# Side-chain replacements in a minibinder against an archaeal zinc ribbon protein

The surface covered by the binder spanned a methionine-rich group of helices and the adjoining strands and loops near the target's N-terminus, with charged residues along its margins. The target was a putative zinc ribbon domain-containing protein from Archaea, and the 93-residue minibinder met it mainly through helices 1 and 2. All structures and binding outcomes described here were computed, not measured.

Target sequence: MVDCESCGMPMEKLGDFGGGKMENRFCVHCCDGEGNLKSREEVRSGMARFMMSPEGETMLGRKIESIEEAEKLAEAHMSNMPAWKD

Starting binder sequence: GKKKKKKKVFKKLKKKFLKKIKKKIEKEAKKLLEKGLSKKEVLLILKLNFWDHIRVYLAEVNDLDIEVTEEQIKEFEKALDKSMENAVEKLLQ

Computed backbone of the complex, before any changes:
């Protein structure tokens, strides 16, 4: 098990890895269809939308009602990741 | 027997995993608090970062032919949530 260097998602099965490539440092959610890392803004927006989804609400135990709040939290999370460290 | 050994193995794996994940949680919580985030903000980010680790761990346990009950899953979730709260509280002192 390795953690996605962009978002921290644990990757174990082939389908977890960007582009279906086990050598990829990034997960499917952070990559385009070819396995290349998306822009910081694209990853942040996707993470924020997940946090606001029903699945994200269940995981977090509360509803985040503002996309601005979700993007702030997503950015704070990403800034600790190897791909995005400031 | 073999069934009793699998139950002991599960408990040992659970303990080992929780110890490892607590260390990761404390490290990440410290970084987030140093950035000036509130307790609530830190806890939300910790959940975002570490919730999927339960999924991967349960998949590893399933591969070991160990039966995992719904009650055991809830124990993991509760223990993980408690570990996150404890890490933040400890660091704020």
């Amino acid at each position: 098990m390795v953690d996605c260097e962009s978002c921290g998602m644990p990757m174990e099965k082939l389908g977890d890895f960007g582009g279906g490539k086990m050598e990829n440092r990034f997960c499917v959610h952070c990559c385009d269809g070819e396995g290349n890392l998306k822009s910081r803004e694209e990853v942040r927006s996707g993470m924020a939308r997940f946090m606001m989804s029903p699945e994200g609400e269940t995981m977090l135990g509360r509803k985040i009602e503002s996309i601005e709040e979700a993007e702030k939290l997503a950015e704070a999370h990403m800034s600790n990741m190897p791909a995005w460290k400031d | 027997g073999k069934k009793k050994k699998k139950k002991k193995v599960f408990k040992k794996l659970k303990k080992k995993f929780l110890k490892k994940i607590k260390k990761k949680i404390e490290k990440e919580a410290k970084k987030l608090l140093e950035k000036g985030l509130s307790k609530k903000e830190v806890l939300l980010i910790l959940k975002l970062n570490f919730w999927d680790h339960i999924r991967v761990y349960l998949a590893e346990v399933n591969d070991l032919d160990i039966e995992v009950t719904e009650e055991q899953i809830k124990e993991f979730e509760k223990a993980l949530d408690k570990s996150m709260e404890n890490a933040v509280e400890k660091l704020l002192q």

Each variant was built on, and compared with, the best design at that point, termed the parent. Target residues are labelled as such; all others belong to the binder.

## L48H

L48, in helix 2, rested against target M47, F50, M51, M59 and H77. Benchmarked against the parent, the L48H variant ranked lower for predicted binding and was set aside. No reliable binding pose was obtained. The polar imidazole was probably a poor fit for a pocket lined largely by methionine and phenylalanine.

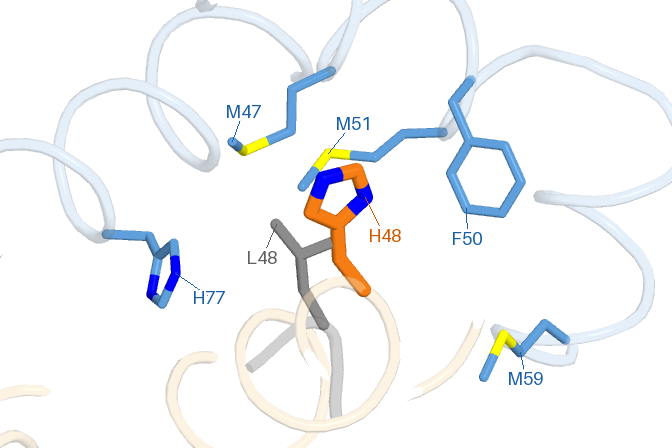
L48H beside target M47, F50, M51, M59 and H77, with the old side chain gray, the new one orange and target residues blue. The close-ups each come from a single predicted structure, whose polar contacts are dashed; the discussion ignores those that don't recur across predictions.

## W51F

W51, a turn further along helix 2, lay against target M59. The predicted outcome of W51F for engagement of the target was an improvement, and the variant became the parent. F51 kept the contact with target M59, while L48 lost its own. A side chain smaller than the indole may have settled more easily against the methionine, although the contacts alone did not explain the gain.

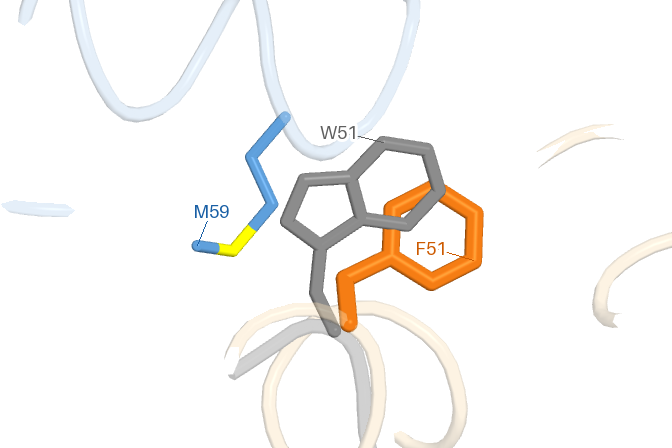
W51F beside target M59.

## N49D

N49, in helix 2, contacted target H77. The computed affinity conferred by N49D trailed that of the parent, which was retained. D49 still met target H77, and L48 also reached that residue. Since the shape hardly changed, the likely cost was that of placing a charge in a partly enclosed site.

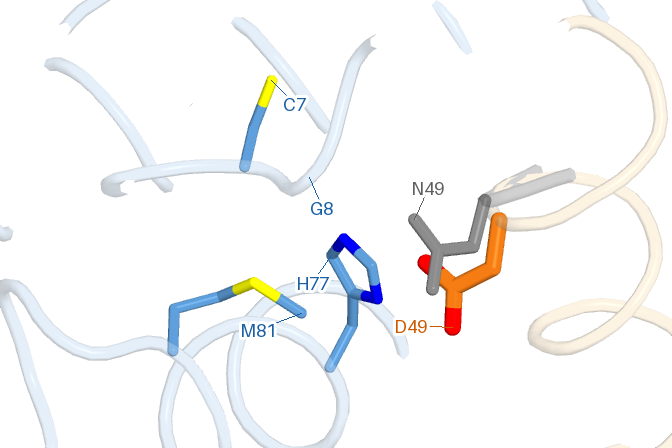
N49D among target C7, G8, H77 and M81.

## E41Y

E41, early in helix 2, formed a salt bridge with target K72 and leaned on target L73. With E41Y in place, the binder was predicted to underperform the parent by a wide margin, and the replacement was dropped. The complex could not be modelled with confidence. Tyrosine removed the charge that paired with the lysine and added a bulky ring, and either may have disrupted docking.

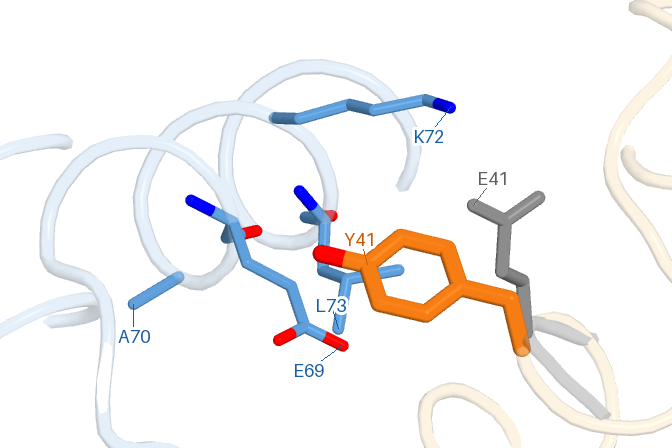
E41Y laid onto the earlier design's pose, with target E69, A70, K72 and L73.

## E28N

In this parent, E28 of helix 1 only grazed target H77, N80 and M81. The E28N variant ranked about equally with the parent for predicted binding and was not adopted. N28 remained in marginal contact with target N80 and M81, suggesting that one weak polar interaction had been traded for another.

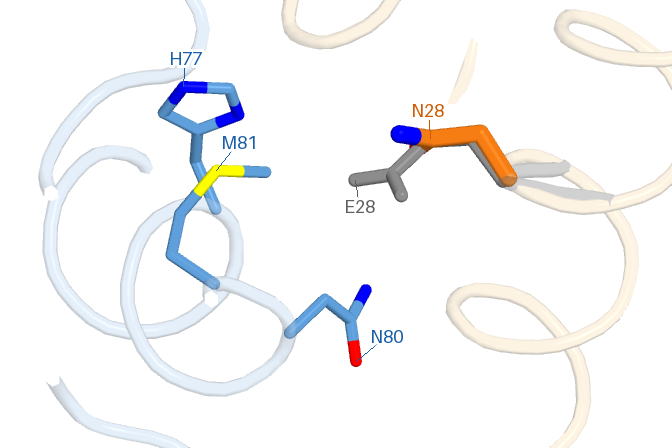
E28N near target H77, N80 and M81.

## K31Q

K31, in helix 1, lay against target N80. The modelled outcome of K31Q was improved engagement of the target, and the replacement was carried forward. Q31 contacted the same residue. A long, neutral amide may suit an asparagine neighbour better than a charged amine does, though no new hydrogen bond was seen.

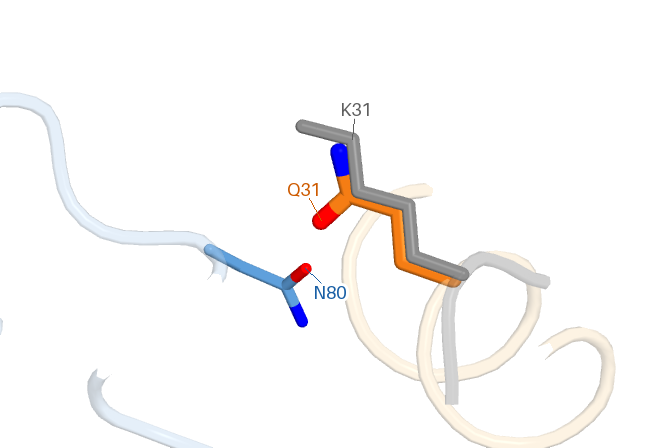
K31Q beside target N80.

## Y57F/E67K

Y57, in helix 2, brushed target M1, and the loop residue E67 had no persistent contact with the target. The predicted affinity conferred by Y57F/E67K fell below that of the parent, and neither replacement was kept. Neither new side chain held a contact with the target. V56 gained one with target E12, but E60 lost its hydrogen bond to the backbone of target M1. This variant alone could not show which replacement was responsible.

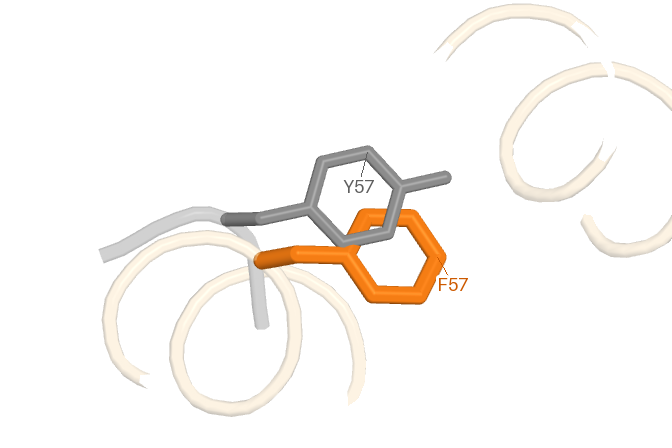
The Y57F site of Y57F/E67K, with no target residue close enough to be drawn.

## A59Y

A59, late in helix 2, made glancing contact with target K13. With A59Y in place, the binder was predicted roughly to match the parent, which stayed unchanged. Y59 found no lasting partner on the target, so the added bulk probably remained in solvent.

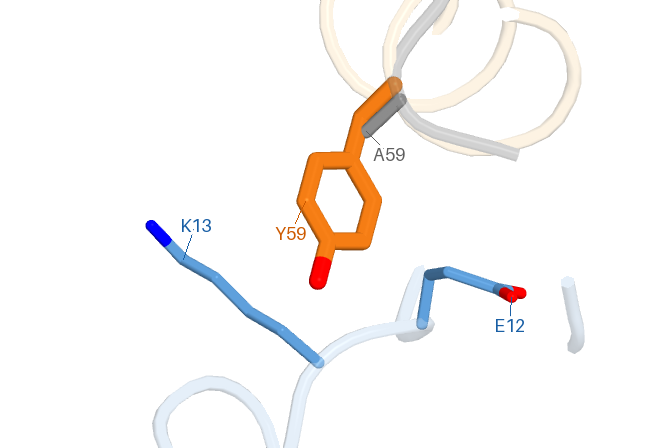
A59Y near target E12 and K13.

## Y57F

Y57, lightly touching target M1, was next replaced on its own. Benchmarked against the parent, the Y57F variant ranked lower for computed binding and was rejected. F57 had no stable target contact, and again V56 met target E12 while E60 lost its hydrogen bond to target M1. Y57F was thus sufficient for a predicted loss without E67K. The tyrosine hydroxyl may have helped to position this end of helix 2 against the target's N-terminus.

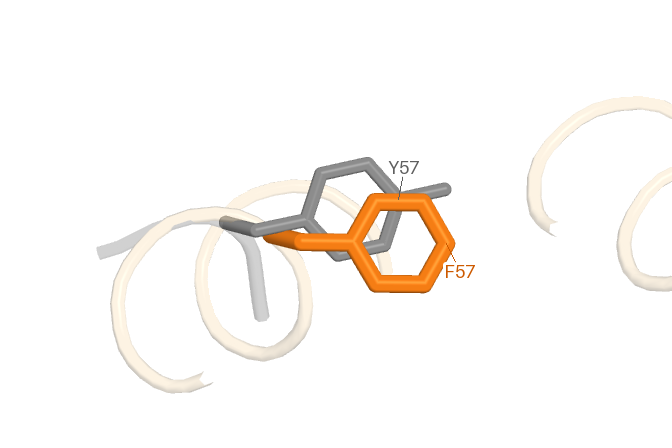
Y57F, with no target residue close enough to be drawn.

## I45L

I45, in helix 2, sat against target L73 and H77. The predicted outcome of I45L for engagement was a loss, so isoleucine stayed. L45 touched the same residues, leaving the result unexplained by contacts. The site may prefer a side chain that branches at the β-carbon, close to the backbone.

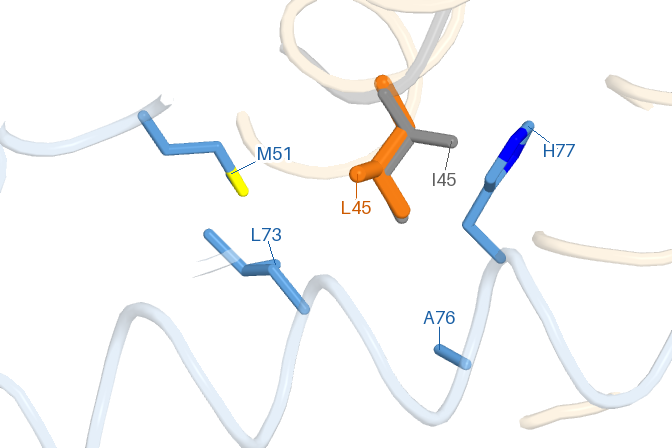
I45L among target M51, L73, A76 and H77.

## I45V/D52A

I45 contacted target L73 and H77, while D52, also in helix 2, lay over target P10. The computed affinity conferred by I45V/D52A exceeded that of the parent, and both replacements were carried forward. Both positions kept their partners, and K35 gained contact with target A76. Valine preserved β-branching with less bulk, while alanine favors helices and removed a charge from beside a nonpolar proline ring. Either could have helped, and their effects were not separated.

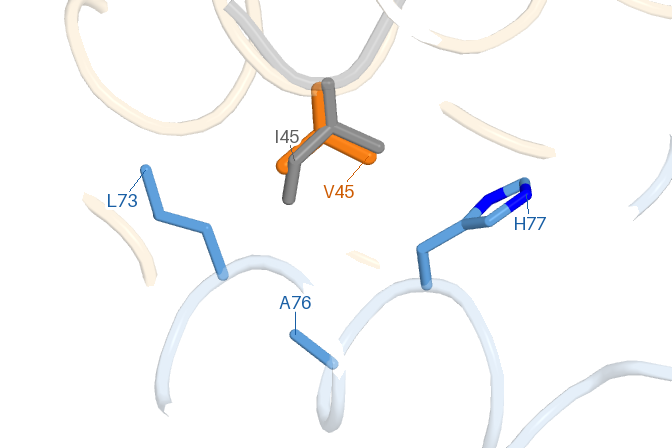
The I45V site of I45V/D52A, with target L73, A76 and H77.

## F51M

F51 rested on target M59. With F51M in place, the binder was expected to perform about as well as the parent, and phenylalanine was retained. M51 preserved the contact. Together with W51F, this suggested that the site called for a medium-sized hydrophobic side chain, not necessarily an aromatic one.

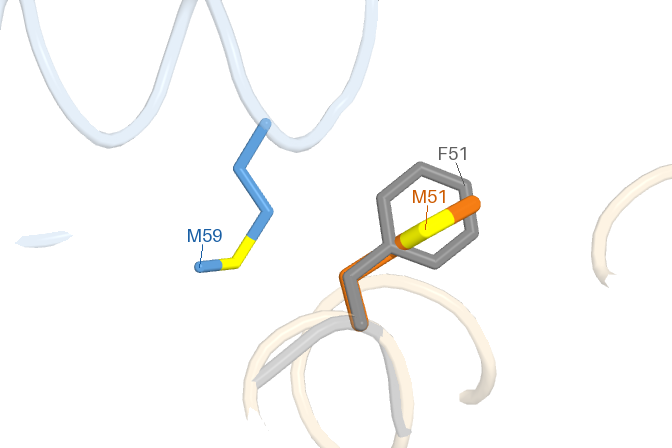
F51M beside target M59.

## Q31V

Q31 adjoined target N80. The Q31V variant ranked below the parent for predicted binding and was discarded. V31 still touched target N80, but K35 lost contact with target A76 and E60 ceased to lie against target M1. Short, nonpolar and less favorable in a helix, valine may have shifted the binder slightly. Of the residues compared here, only glutamine combined reach with uncharged polarity.

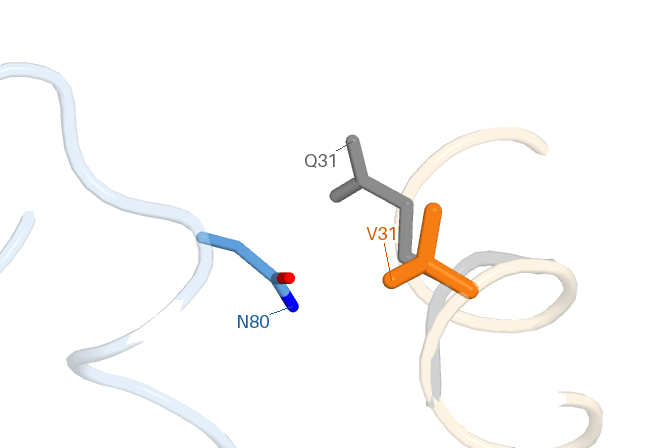
Q31V beside target N80.

## E28D

By this stage, E28 formed a hydrogen bond with target H77. The modelled outcome of E28D was a loss of engagement, and the parent stood. D28 merely skimmed target N80. The salt bridge between K24 and target D3 disappeared, as did the contact of K35 with target A76, and K40 pressed against the similarly charged target R62. L48 gained contact with target H77 and E60 moved away from target E12, evidently without compensating.

Aspartate was probably too short to keep the hydrogen bond. The equally short asparagine had been tolerated, but it was uncharged and was tested in a parent that lacked this bond.

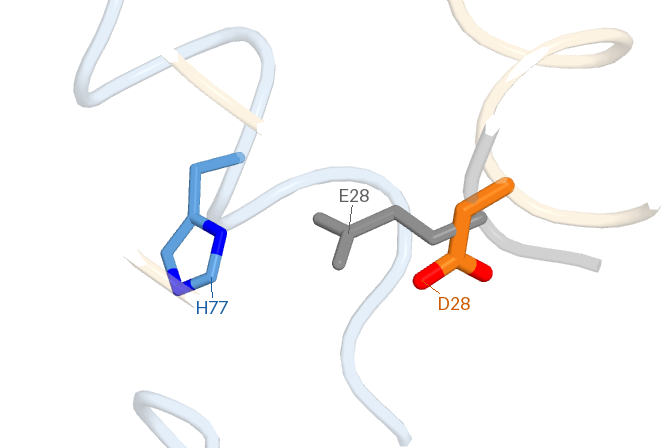
E28D near target H77.

## N49V

N49 still lay against target H77. The predicted affinity conferred by N49V surpassed that of the parent, and this variant took its place. V49 maintained the contact, and H53 gained one with target M1. Valine ranked above asparagine here and aspartate below it, consistent with a sheltered site that favored a nonpolar group against the histidine ring.

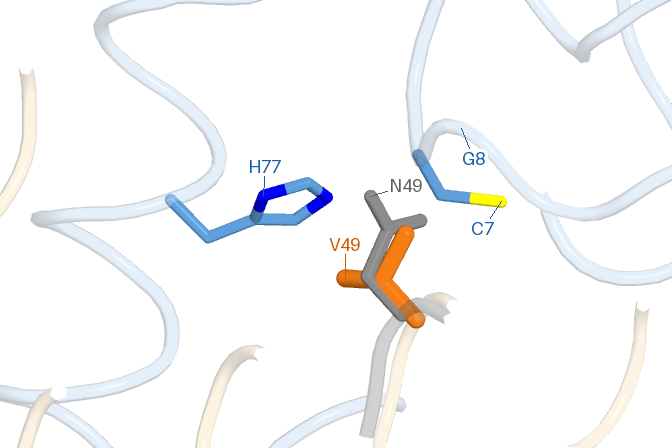
N49V among target C7, G8 and H77.

## L48V/D65G

L48 contacted target M47, F50 and M51, whereas the loop residue D65 had no sustained target contact. With L48V/D65G in place, the binder was predicted to be about level with the parent, and the pair was not adopted. V48 met target F50, M51 and L60 but no longer M47, and G65 stayed clear of the target. D63 gained a salt bridge with target K13, while E60 lost its hydrogen bond to target M1. Unlike histidine, valine kept the pocket nonpolar, which probably explained why it was accommodated.

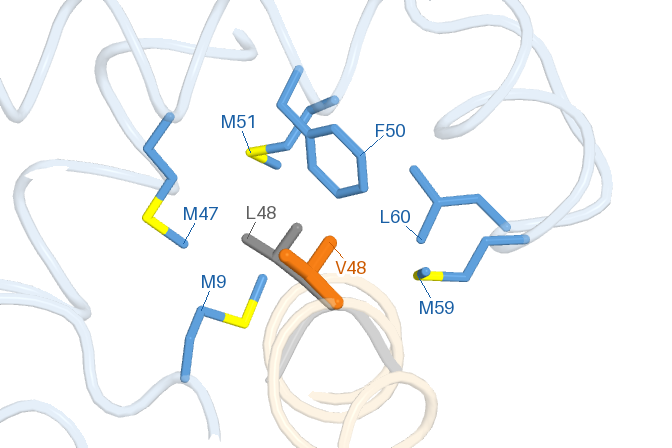
The L48V site of L48V/D65G, with target M9, M47, F50, M51, M59 and L60.

## D65G

D65, lacking a regular partner on the target, was then replaced alone. Benchmarked against the parent, the D65G variant ranked about equally for predicted binding and was not kept. G65 stayed off the target, but the D63 salt bridge with target K13 again appeared and the E60 hydrogen bond was again lost. A more flexible loop may have permitted this even exchange. The result also implied that L48V had been roughly neutral.

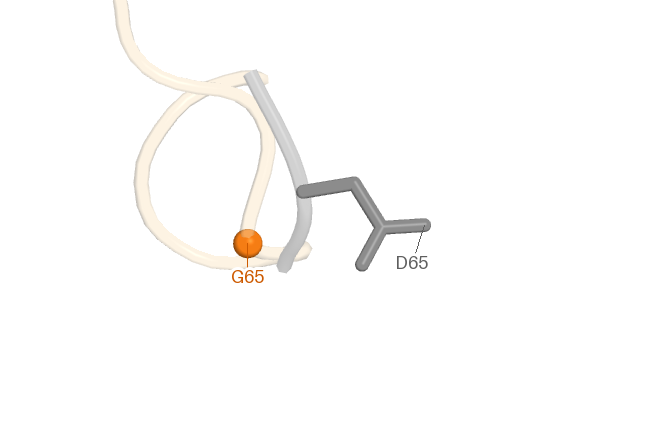
D65G, with no target residue close enough to be drawn.

## K40E

K40, near the start of helix 2, had no consistent contact with the target. The computed outcome of K40E for engagement was essentially no change, and the parent was retained. E40 formed a salt bridge with target R62. At this probably exposed margin, the ion pair may have offered little advantage over hydration of the separate charges.

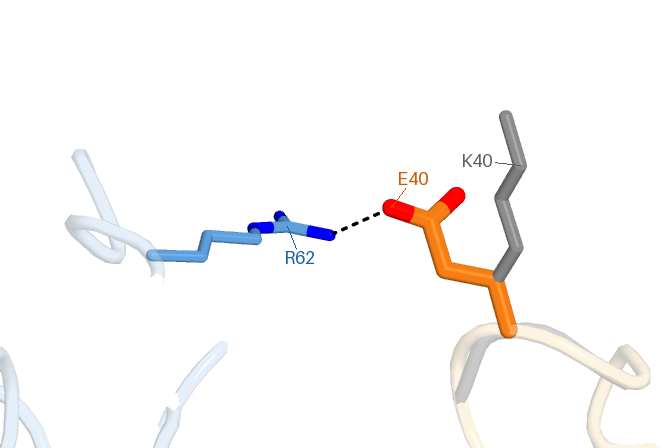
K40E beside target R62.

## Final design

The best design carried K31Q/I45V/N49V/W51F/D52A. It ranked far above the starting design for predicted binding, and its interface was modelled with confidence.

Final binder sequence: GKKKKKKKVFKKLKKKFLKKIKKKIEKEAKQLLEKGLSKKEVLLVLKLVFFAHIRVYLAEVNDLDIEVTEEQIKEFEKALDKSMENAVEKLLQ

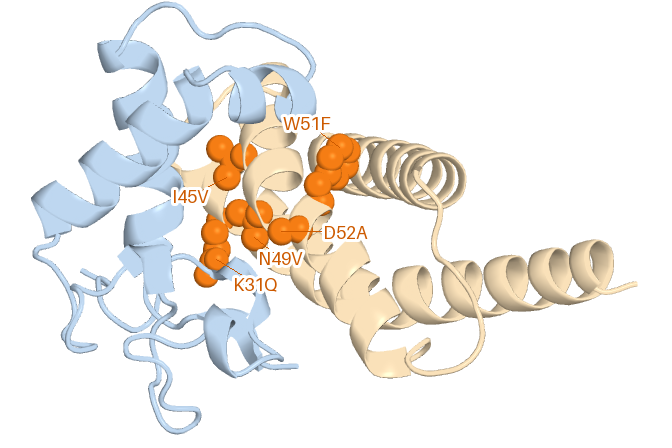
The whole final complex, with the target pale blue, the binder pale orange and side chains that differ from the start as orange spheres.

## What the predictions favored for this target

The predictions favored a nonpolar central face on helix 2. Position 48 suited leucine, or valine, in the pocket around target F50 and M51, and position 51 suited phenylalanine or methionine against target M59. Valine was preferred at 49, against target H77. A β-branched residue at 45, over target L73 and H77, and alanine at 52, over target M9 and P10, completed this face, although V45 and A52 were supported only as a pair. L32, L37, L44 and V56 supplied further packing but were not varied.

Around this core, the models favored glutamate at 41 for target K72, glutamate at 28 to reach target H77, glutamine at 31 beside target N80, and tyrosine at 57 near target M1. The untested K24 and H53 engaged target D3, and K47 bonded to the backbone of target L60.

The predictions argued against histidine at 48, aspartate at 49 or 28, leucine at 45, valine at 31, phenylalanine at 57 and especially tyrosine at 41. Added bulk at 59 and new salt bridges at the rim brought no net predicted benefit.